Designing an antibody Fv against a restriction endonuclease

The target is a restriction endonuclease from the Terrabacteria group, possibly just one domain of the enzyme. The site is a mostly helical surface flanked by loops.

Target sequence: MLNLHPQNAYQFYRAFILQSSQKKAKIYKTYGFTMQGSVSSKDWEVFAAILLNDRANSMGGADLMHYEVKSAVIGGNFEYQYHRHQGLTKLANDQAVDHIFVARNEAYTQIEVWLVPRVKLQTTFDRWLPELQKNYQTADRQRFRRSVTYSFVKTQGILLLNITAGKLAYAPTSIAPMD

The binder's heavy chain (HC) and light chain (LC) are each numbered sequentially. Residues without a chain label belong to the target.

Starting Fv: VH: DVQLQESGPSLVKPSQTLSLTCSVTGDSISNYYWSWIRKFPGNRLEYMGYVDNDDDTFYNPSLKSRISITRDTSKNQYYLDLNSVTTEDTATYYCANLDLDYWGQGTLVTVSA VL: DIVLTQSPATLSVTPGNSVSLSCRASQSIRYVLHWYQQKSHESPRLLIKYANLLESGIPSRFSGSGSGTDFTLSINSVETEDFGMYFCQQSIRKNQTFGGGTKLEIK

The predicted pose of the binder on its target:
């Protein structure tokens, strides 16, 4: 059983994601900026940590002790970067944890939090490994970027939380393991 | 091609701070993360820690309150400070990049009264 | 911490023969295991990265294999310049660790 803390995560979301974004929106629009990217990856990591009662990974590797956290717009792609330094180590660590995908709209009033178990990502990582190994064999060791689609996440994942119009719409306190 | 050279004292008294410099040539230190490693008598290697491009650090827990790794991009150098040394800190000290594919020649530091 | 145990501690070999050096991790490190050579009065030299990727400039008689917890460095037809210390190292965690080493010496 996966235990969830949706009310605690919602309080963080309201205070530091929704209200912060609403305060920024007028200024961003005035100077011609969209709200895309205005919530940091750290904020999403903290949000997920609260929901899952996890902690930052002090040992190196994934973002949290037990999960990797990715965010993107609803319908968009979740990007993975494997930089020229330690990229193969990062890929090894990504295979050792389950992955949390946060999909949101531009205004941060619609949030979906998905869990994809690592076994569902294994075929994807198996495909990326030889491609990343070839990338290291070139003299110019370029950055390696790959993505997981929103459609894949919806098809293979478990919904953990849904916020609609800034309010909890789906907020279970426990989820049975996928079989 | 990247080259690294350690410099600093070869003899340090107990309770003092051991301070070493790694000079990097052939590329900017901003292109890599930078490590210190030491080799004790008896061929035991110990990873000491690193500094990244944002000056964030990782330190080996066994050294945690005694160690500092810093860098100076204008001099293309990075540094090790190890406080409150004892004779057990006698070792050959190496600078290296994070991937450990570029190493300095090593410098022996003896801690003795 | 992840402990790496190398065996044997010393390996005596006649040049021209082949050898295998073992490294065992106390927990899975997947493929994030690297091999180094260190000769007297020299710094360590990277031979193999990520279990089986030969570093540029390293002779093809060196090869690496294994995953998870059990890893092997193989030297096919040892040459006189190959004698020295060999270390394995893991970097799957920020607190990287080294094995105790295997001394390869002339028989």
């Amino acid at each position: 059983m996966l235990n969830l803390h949706p009310q605690n995560a919602y309080q963080f979301y309201r205070a530091f994601i929704l209200q912060s974004s609403q305060k920024k929106a007028k200024i961003y629009k005035t100077y011609g900026f969209t709200m895309q990217g205005s919530v940091s990856s750290k904020d999403w990591e903290v949000f997920a940590a609260i929901l899952l009662n996890d902690r930052a990974n002090s040992m190196g590797g994934a973002d949290l002790m037990h999960y990797e956290v990715k965010s993107a717009v609803i319908g968009g792609n979740f990007e993975y970067q494997y930089h020229r330094h330690q990229g193969l180590t990062k890929l090894a660590n990504d295979q050792a944890v389950d992955h949390i995908f946060v999909a949101r709209n531009e205004a941060y009033t619609q949030i979906e939090v998905w869990l994809v178990p690592r076994v569902k990502l294994q075929t994807t990582f198996d495909r990326w490994l030889p491609e990343l190994q070839k990338n290291y064999q070139t003299a110019d060791r370029q950055r390696f970027r790959r993505s997981v689609t929103y459609s894949f996440v919806k098809t293979q994942g478990i919904l953990l939380l849904n916020i609609t119009a800034g309010k909890l719409a789906y907020a279970p306190t426990s989820i049975a393991p996928m079989d | 091609d990247v080259q690294l050279q350690e410099s600093g004292p070869s003899l340090v008294k107990p309770s003092q701070t051991l301070s070493l410099t790694c000079s990097v040539t052939g590329d900017s230190i901003s292109n890599y993360y930078w490590s210190w490693i030491r080799k004790f008598p008896g061929n035991r290697l110990e990873y000491m820690g690193y500094v990244d491009n944002d000056d964030d650090t990782f330190y080996n827990p066994s050294l945690k309150s005694r160690i500092s790794i810093t860098r100076d991009t204008s001099k293309n150098q990075y540094y090790l400070d190890l406080n409150s040394v004892t004779t057990e800190d006698t070792a050959t000290y190496y600078c290296a990049n994070l991937d450990l594919d570029y190493w300095g020649q090593g410098t022996l530091v003896t801690v003795s009264a | 911490d992840i402990v790496l145990t190398q065996s044997p501690a010393t390996l005596s070999v006649t040049p021209g023969n082949s050898v295998s050096l073992s490294c065992r991790a106390s927990q899975s490190i997947r493929y994030v295991l690297h091999w180094y050579q260190q000769k007297s009065h020299e710094s360590p030299r990277l031979l193999i990265k990520y279990a089986n990727l030969l570093e540029s400039g390293i002779p093809s008689r060196f090869s690496g294999s294994g995953s998870g917890t059990d890893f092997t460095l193989s030297i096919n037809s040892v040459e006189t310049e190959d004698f020295g210390m060999y270390f394995c190292q893991q970097s799957i965690r920020k607190n990287q660790t080294f094995g105790g080493g295997t001394k390869l010496e002339i028989k």

All structures and outcomes here come from prediction, and no affinity is measured.

At the start, HC Tyr32, Leu98 and Asp99 meet the loop residues His85 and Gln86. LC Arg30, Tyr31, Val32, Tyr50 and Ile92 cover the helical stretch from Leu88 to Gln95, while LC Arg93 and Lys94 reach the loop at Met59. This design is the current lead until a candidate outranks it.

1. HC Y32K with LC V32T ranks far lower than the current lead. HC Tyr32 in CDR-H1 normally rests against His85, and LC Val32 in CDR-L1 against Thr89, but the model cannot reliably place this candidate. Losing the ring or putting a hydroxyl into a nonpolar contact could each be responsible.

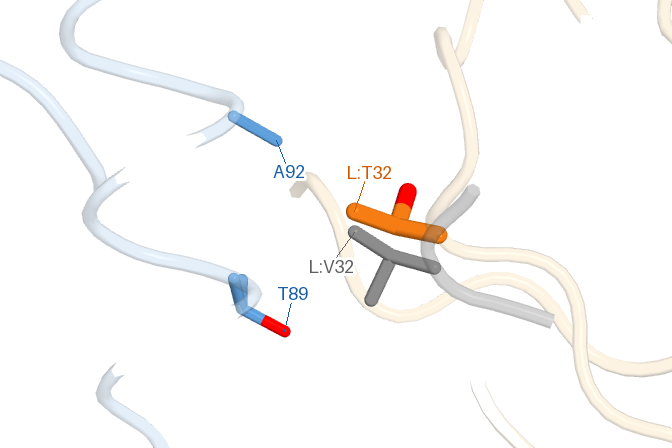
LC V32T near Thr89 and Ala92, with the old side chain gray, the new one orange and target residues blue. The close-ups each come from a single predicted structure, whose polar contacts are dashed; the discussion ignores those that don't recur across predictions.

2. LC Y50Q and LC R93Y together are predicted to impair binding severely, and no dependable complex emerges. In the lead, LC Tyr50 of CDR-L2 lies against Leu88 and Thr89 and hydrogen-bonds to the latter, while LC Arg93 of CDR-L3 contacts Met59. Glutamine can hydrogen-bond but lacks a broad aromatic face, one possible cause.

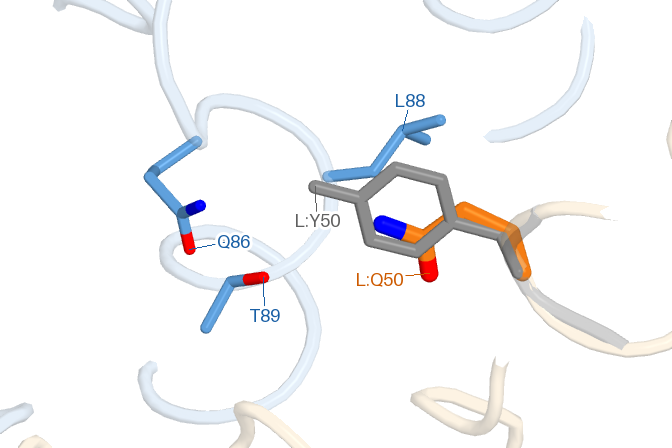
LC Y50Q, overlaid on the earlier design's pose, beside Gln86, Leu88 and Thr89.

3. Pairing LC R30Y with LC I92N gives a candidate that is much less likely to bind, by the model. LC Arg30 in CDR-L1 had contacted Ala92 and Gln95, and the backbone of LC Ile92 in CDR-L3 had hydrogen-bonded to Asn93. The new placement is too uncertain to read, and this pair cannot tell us which change is at fault.

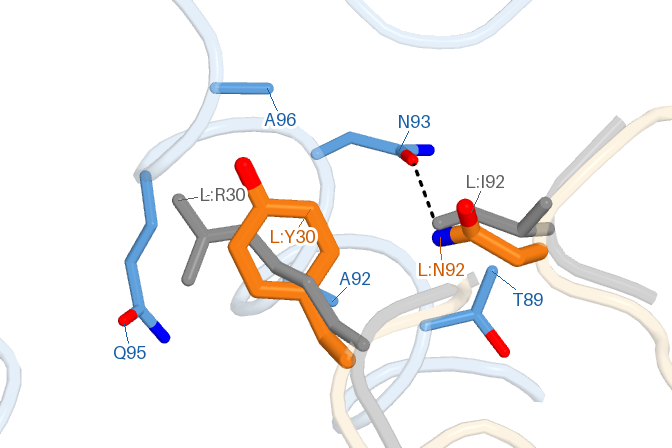
LC R30Y and LC I92N with Thr89, Ala92, Asn93, Gln95 and Ala96.

4. LC Y31W plus LC Y50E underperforms badly in silico, again without a trustworthy pose. LC Tyr31 in CDR-L1 fits against Leu88, Ala92 and Leu129 and hydrogen-bonds to the backbone of the first two. Tryptophan is bulkier and lacks the hydroxyl, while glutamate at LC 50 brings charge toward Leu88. Either might disrupt the fit.

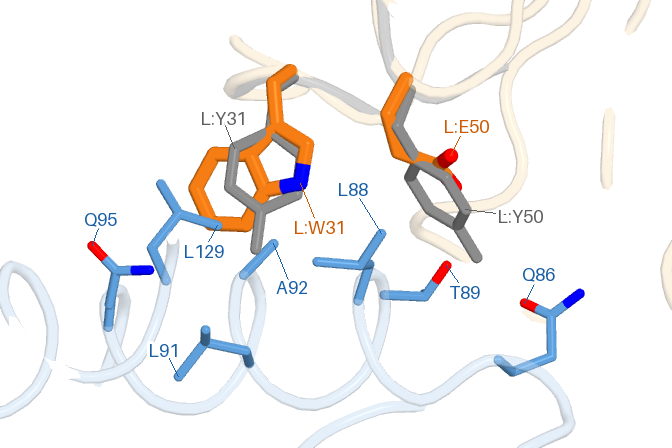
LC Y31W and LC Y50E, overlaid on the earlier design's pose, near Leu88, Thr89, Ala92 and Leu129.

5. HC D99E with LC I92F is expected to enhance affinity and becomes the current lead. In CDR-H3, HC Asp99's hydrogen bonds to His85 and Gln86 give way to the longer glutamate leaning on His85, and HC Tyr32 loses its contact there. LC Phe92 lies against Ala92 and Asn93, where isoleucine offered only a backbone hydrogen bond. Added surface contact may explain the gain, though neither change is isolated.

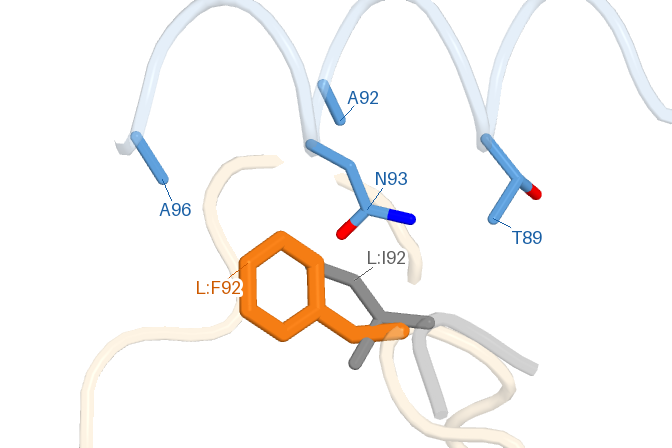
LC I92F beside Thr89, Ala92, Asn93 and Ala96.

6. LC R30Y alone ranks higher and is carried forward. Arginine contacted Ala92 and Gln95 and hydrogen-bonded to Gln95. Tyrosine keeps both contacts, adds Ala96 and bonds to the Gln95 backbone, although a contact between LC Leu53 and Gln133 drops out of this model. A flat ring plausibly suits a helix face left open by small alanines. This also casts suspicion on LC I92N in candidate 3, though the background differs.

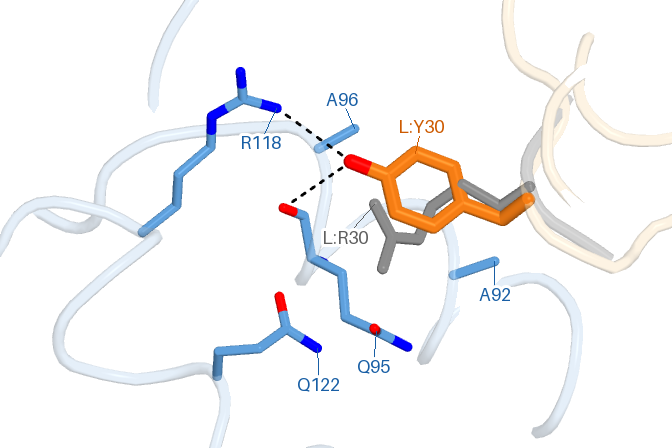
LC R30Y with Ala92, Gln95, Ala96, Arg118 and Gln122.

7. Combining HC Y32R and LC R93D is predicted to improve binding, making this the current lead. HC Arg32 grazes His85, where the tyrosine no longer had a consistent contact, and LC Asp93 only brushes Met59, which the arginine had rested against. HC Phe58 in CDR-H2 now meets Met59, while LC Phe92 loses its packing against Asn93. Phenylalanine is a good partner for methionine, but these contacts do not clearly explain the gain.

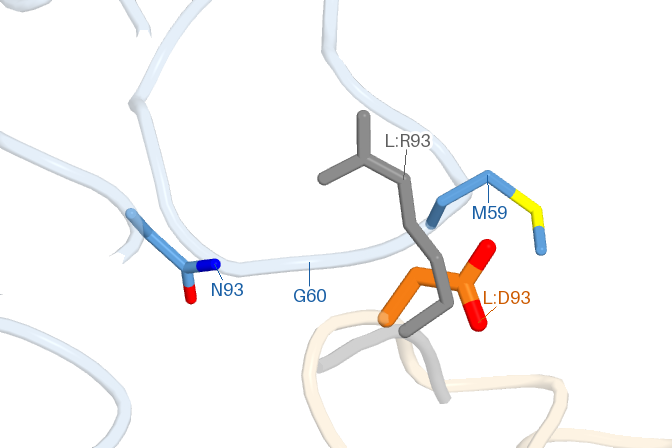
LC R93D near Met59, Gly60 and Asn93.

8. HC D54S with LC Q96R ranks about level with the current lead, which is kept. HC 54 in CDR-H2 has no lasting contact as either residue. In CDR-L3, arginine just reaches Gln86, whereas the shorter LC Gln96 did not engage the target.

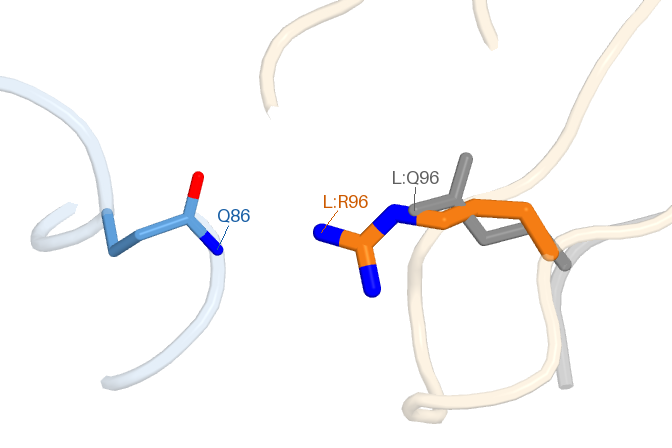
LC Q96R and the target's Gln86.

9. On its own, LC Q96R is expected to leave affinity essentially unchanged and is not adopted. The same glancing contact with Gln86 appears, apparently too slight to matter.

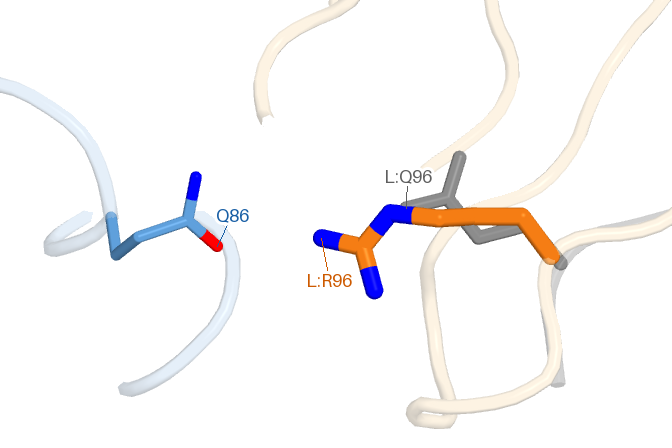
The single change LC Q96R beside Gln86.

10. HC E99R and LC Y50S are expected to reduce affinity sharply. In the lead, HC Glu99 lies against His85 and now also hydrogen-bonds to Gln86, while LC Tyr50 covers Leu88 and Thr89. The candidate reverses the charge of one and removes the ring of the other, and the model finds no convincing arrangement. Either loss could be enough.

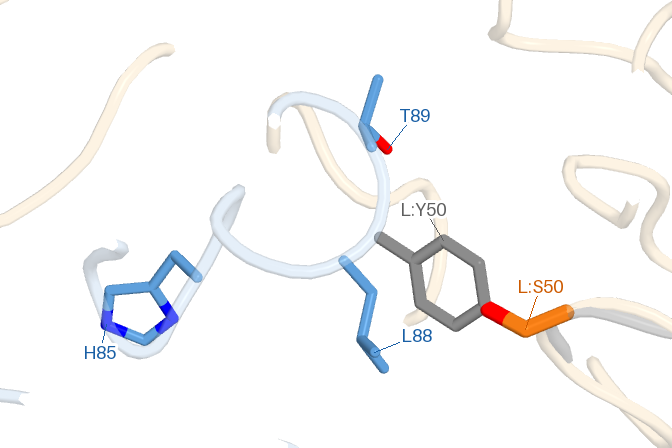
LC Y50S, overlaid on the earlier design's pose, near His85, Leu88 and Thr89.

11. With HC N53T and HC D54S, predicted binding stays about the same, as does the lead. Neither CDR-H2 position holds a contact with the target before or after, which probably explains why these small polar replacements are tolerated.

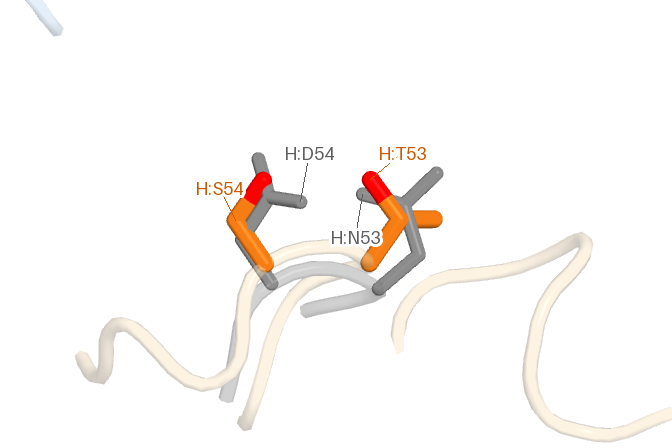
HC N53T and HC D54S, with no target residue near enough to draw.

12. HC Y33D performs on a par with the current lead in silico and is not kept. Exchanging a ring for an acid is chemically drastic, but neither side chain engages the target from this CDR-H1 position.

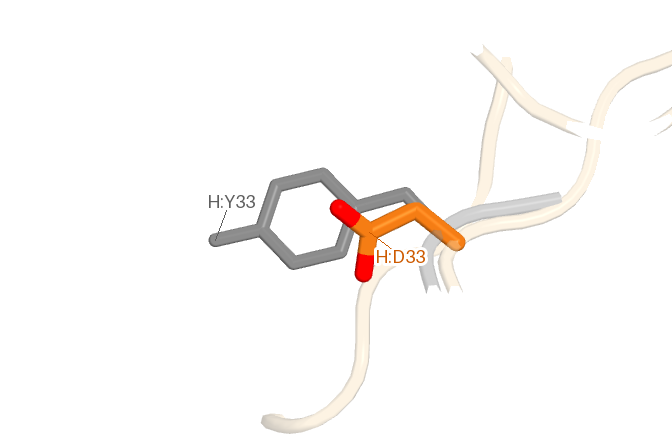
HC Y33D, with no target residue within drawing distance.

13. LC E55Q plus LC Q96R is about as likely to bind as the current lead, by the model, so the lead stands. LC 55 in CDR-L2 stays out of contact whether charged or neutral, and LC Arg96 again only skims Gln86.

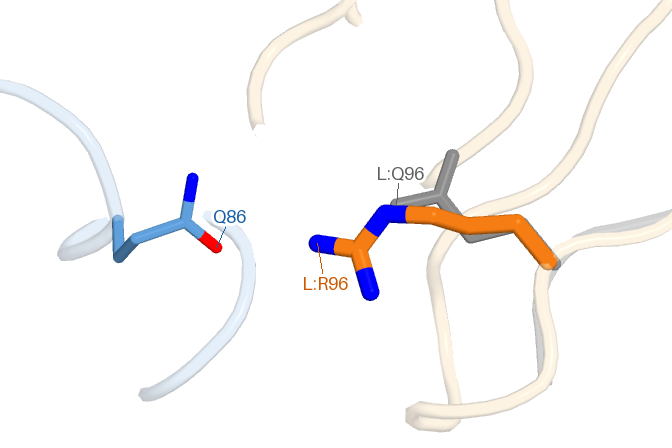
LC Q96R next to Gln86 in candidate 13.

14. HC Y33D together with LC Q96R ranks much the same and is set aside. HC 33 remains uninvolved, LC Arg96 brushes Gln86, and LC Lys94 loses its contact with Gly60 at no evident cost. Two individually neutral changes remain neutral together.

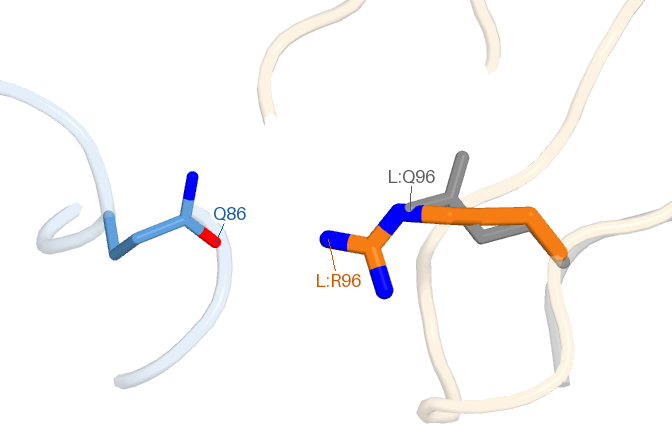
LC Q96R next to Gln86 in candidate 14.

15. HC L98P with LC F92L is predicted to impair binding. Proline in CDR-H3 hardly reaches Gln86, against which HC Leu98 rested. LC Leu92 keeps the Ala92 contact and the backbone hydrogen bond to Asn93, but misses Ala96, which phenylalanine covers in the lead. HC Glu99 also shifts its hydrogen bond from Gln86 to His85, and LC Tyr30 loses its bond to the Gln95 backbone. Smaller side chains probably leave both patches less well filled.

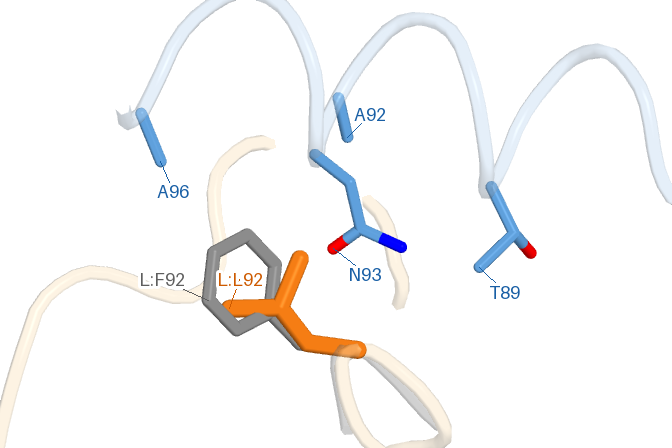
LC F92L with Thr89, Ala92, Asn93 and Ala96.

16. HC E99D and LC Y30R, both returns to starting residues, underperform in silico. Aspartate hydrogen-bonds to both His85 and Gln86 but gives up glutamate's packing against His85. Arginine still bonds to Gln95 but leaves Ala96. The result agrees with candidate 6 on LC 30, so it cannot settle which acid is preferable at HC 99.

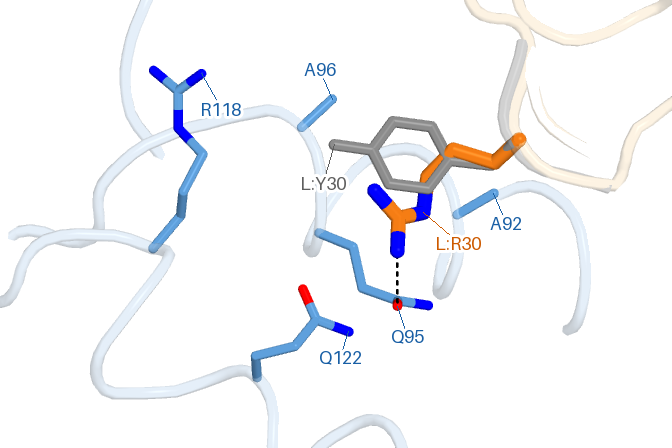
LC Y30R near Ala92, Gln95, Ala96, Arg118 and Gln122.

The best design overall is candidate 7, which carries HC Y32R and D99E and LC R30Y, I92F and R93D. It ranks far higher than the start, and its interface is predicted with confidence.

Final Fv: VH: DVQLQESGPSLVKPSQTLSLTCSVTGDSISNRYWSWIRKFPGNRLEYMGYVDNDDDTFYNPSLKSRISITRDTSKNQYYLDLNSVTTEDTATYYCANLELDYWGQGTLVTVSA VL: DIVLTQSPATLSVTPGNSVSLSCRASQSIYYVLHWYQQKSHESPRLLIKYANLLESGIPSRFSGSGSGTDFTLSINSVETEDFGMYFCQQSFDKNQTFGGGTKLEIK

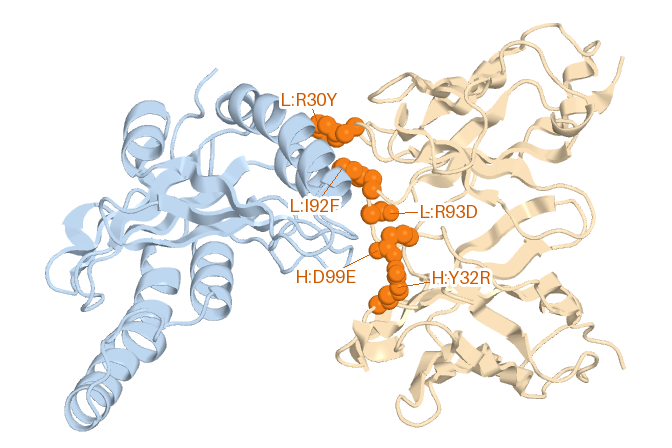
The final complex, with the target pale blue, the binder pale orange and side chains that differ from the start as orange spheres.

The predictions favor aromatic side chains along the target's Leu88 to Ala96 helix. LC Tyr30 covers Ala92, Gln95 and Ala96 and has the clearest support, since it improves the ranking by itself. LC Phe92 shares the two alanines, LC Tyr31 reaches Leu88, Ala92 and Leu129, and LC Tyr50 covers Leu88 and Thr89. All three tyrosines combine packing with hydrogen bonding. Nonpolar LC Val32 and Leu53 add contacts with Thr89 and Gln133.

At the loops, the predictions favor HC Leu98 against Gln86 and an acid at HC 99 beside His85 and Gln86. HC Phe58 and LC Lys94 meet Met59, the lysine also through a backbone-to-backbone hydrogen bond. HC Arg32 and LC Asp93 arrive together in an improved design, but their separate roles are unclear.

The changes to avoid, by these predictions, are replacing LC Tyr50 or Tyr31, making LC 32 polar, putting a smaller or polar residue at LC 92, and placing proline at HC 98 or arginine at HC 99. Each appears only alongside another change, so these cautions are inferences. The changes tried at HC 33, 53 and 54 and LC 55 and 96 make little predicted difference.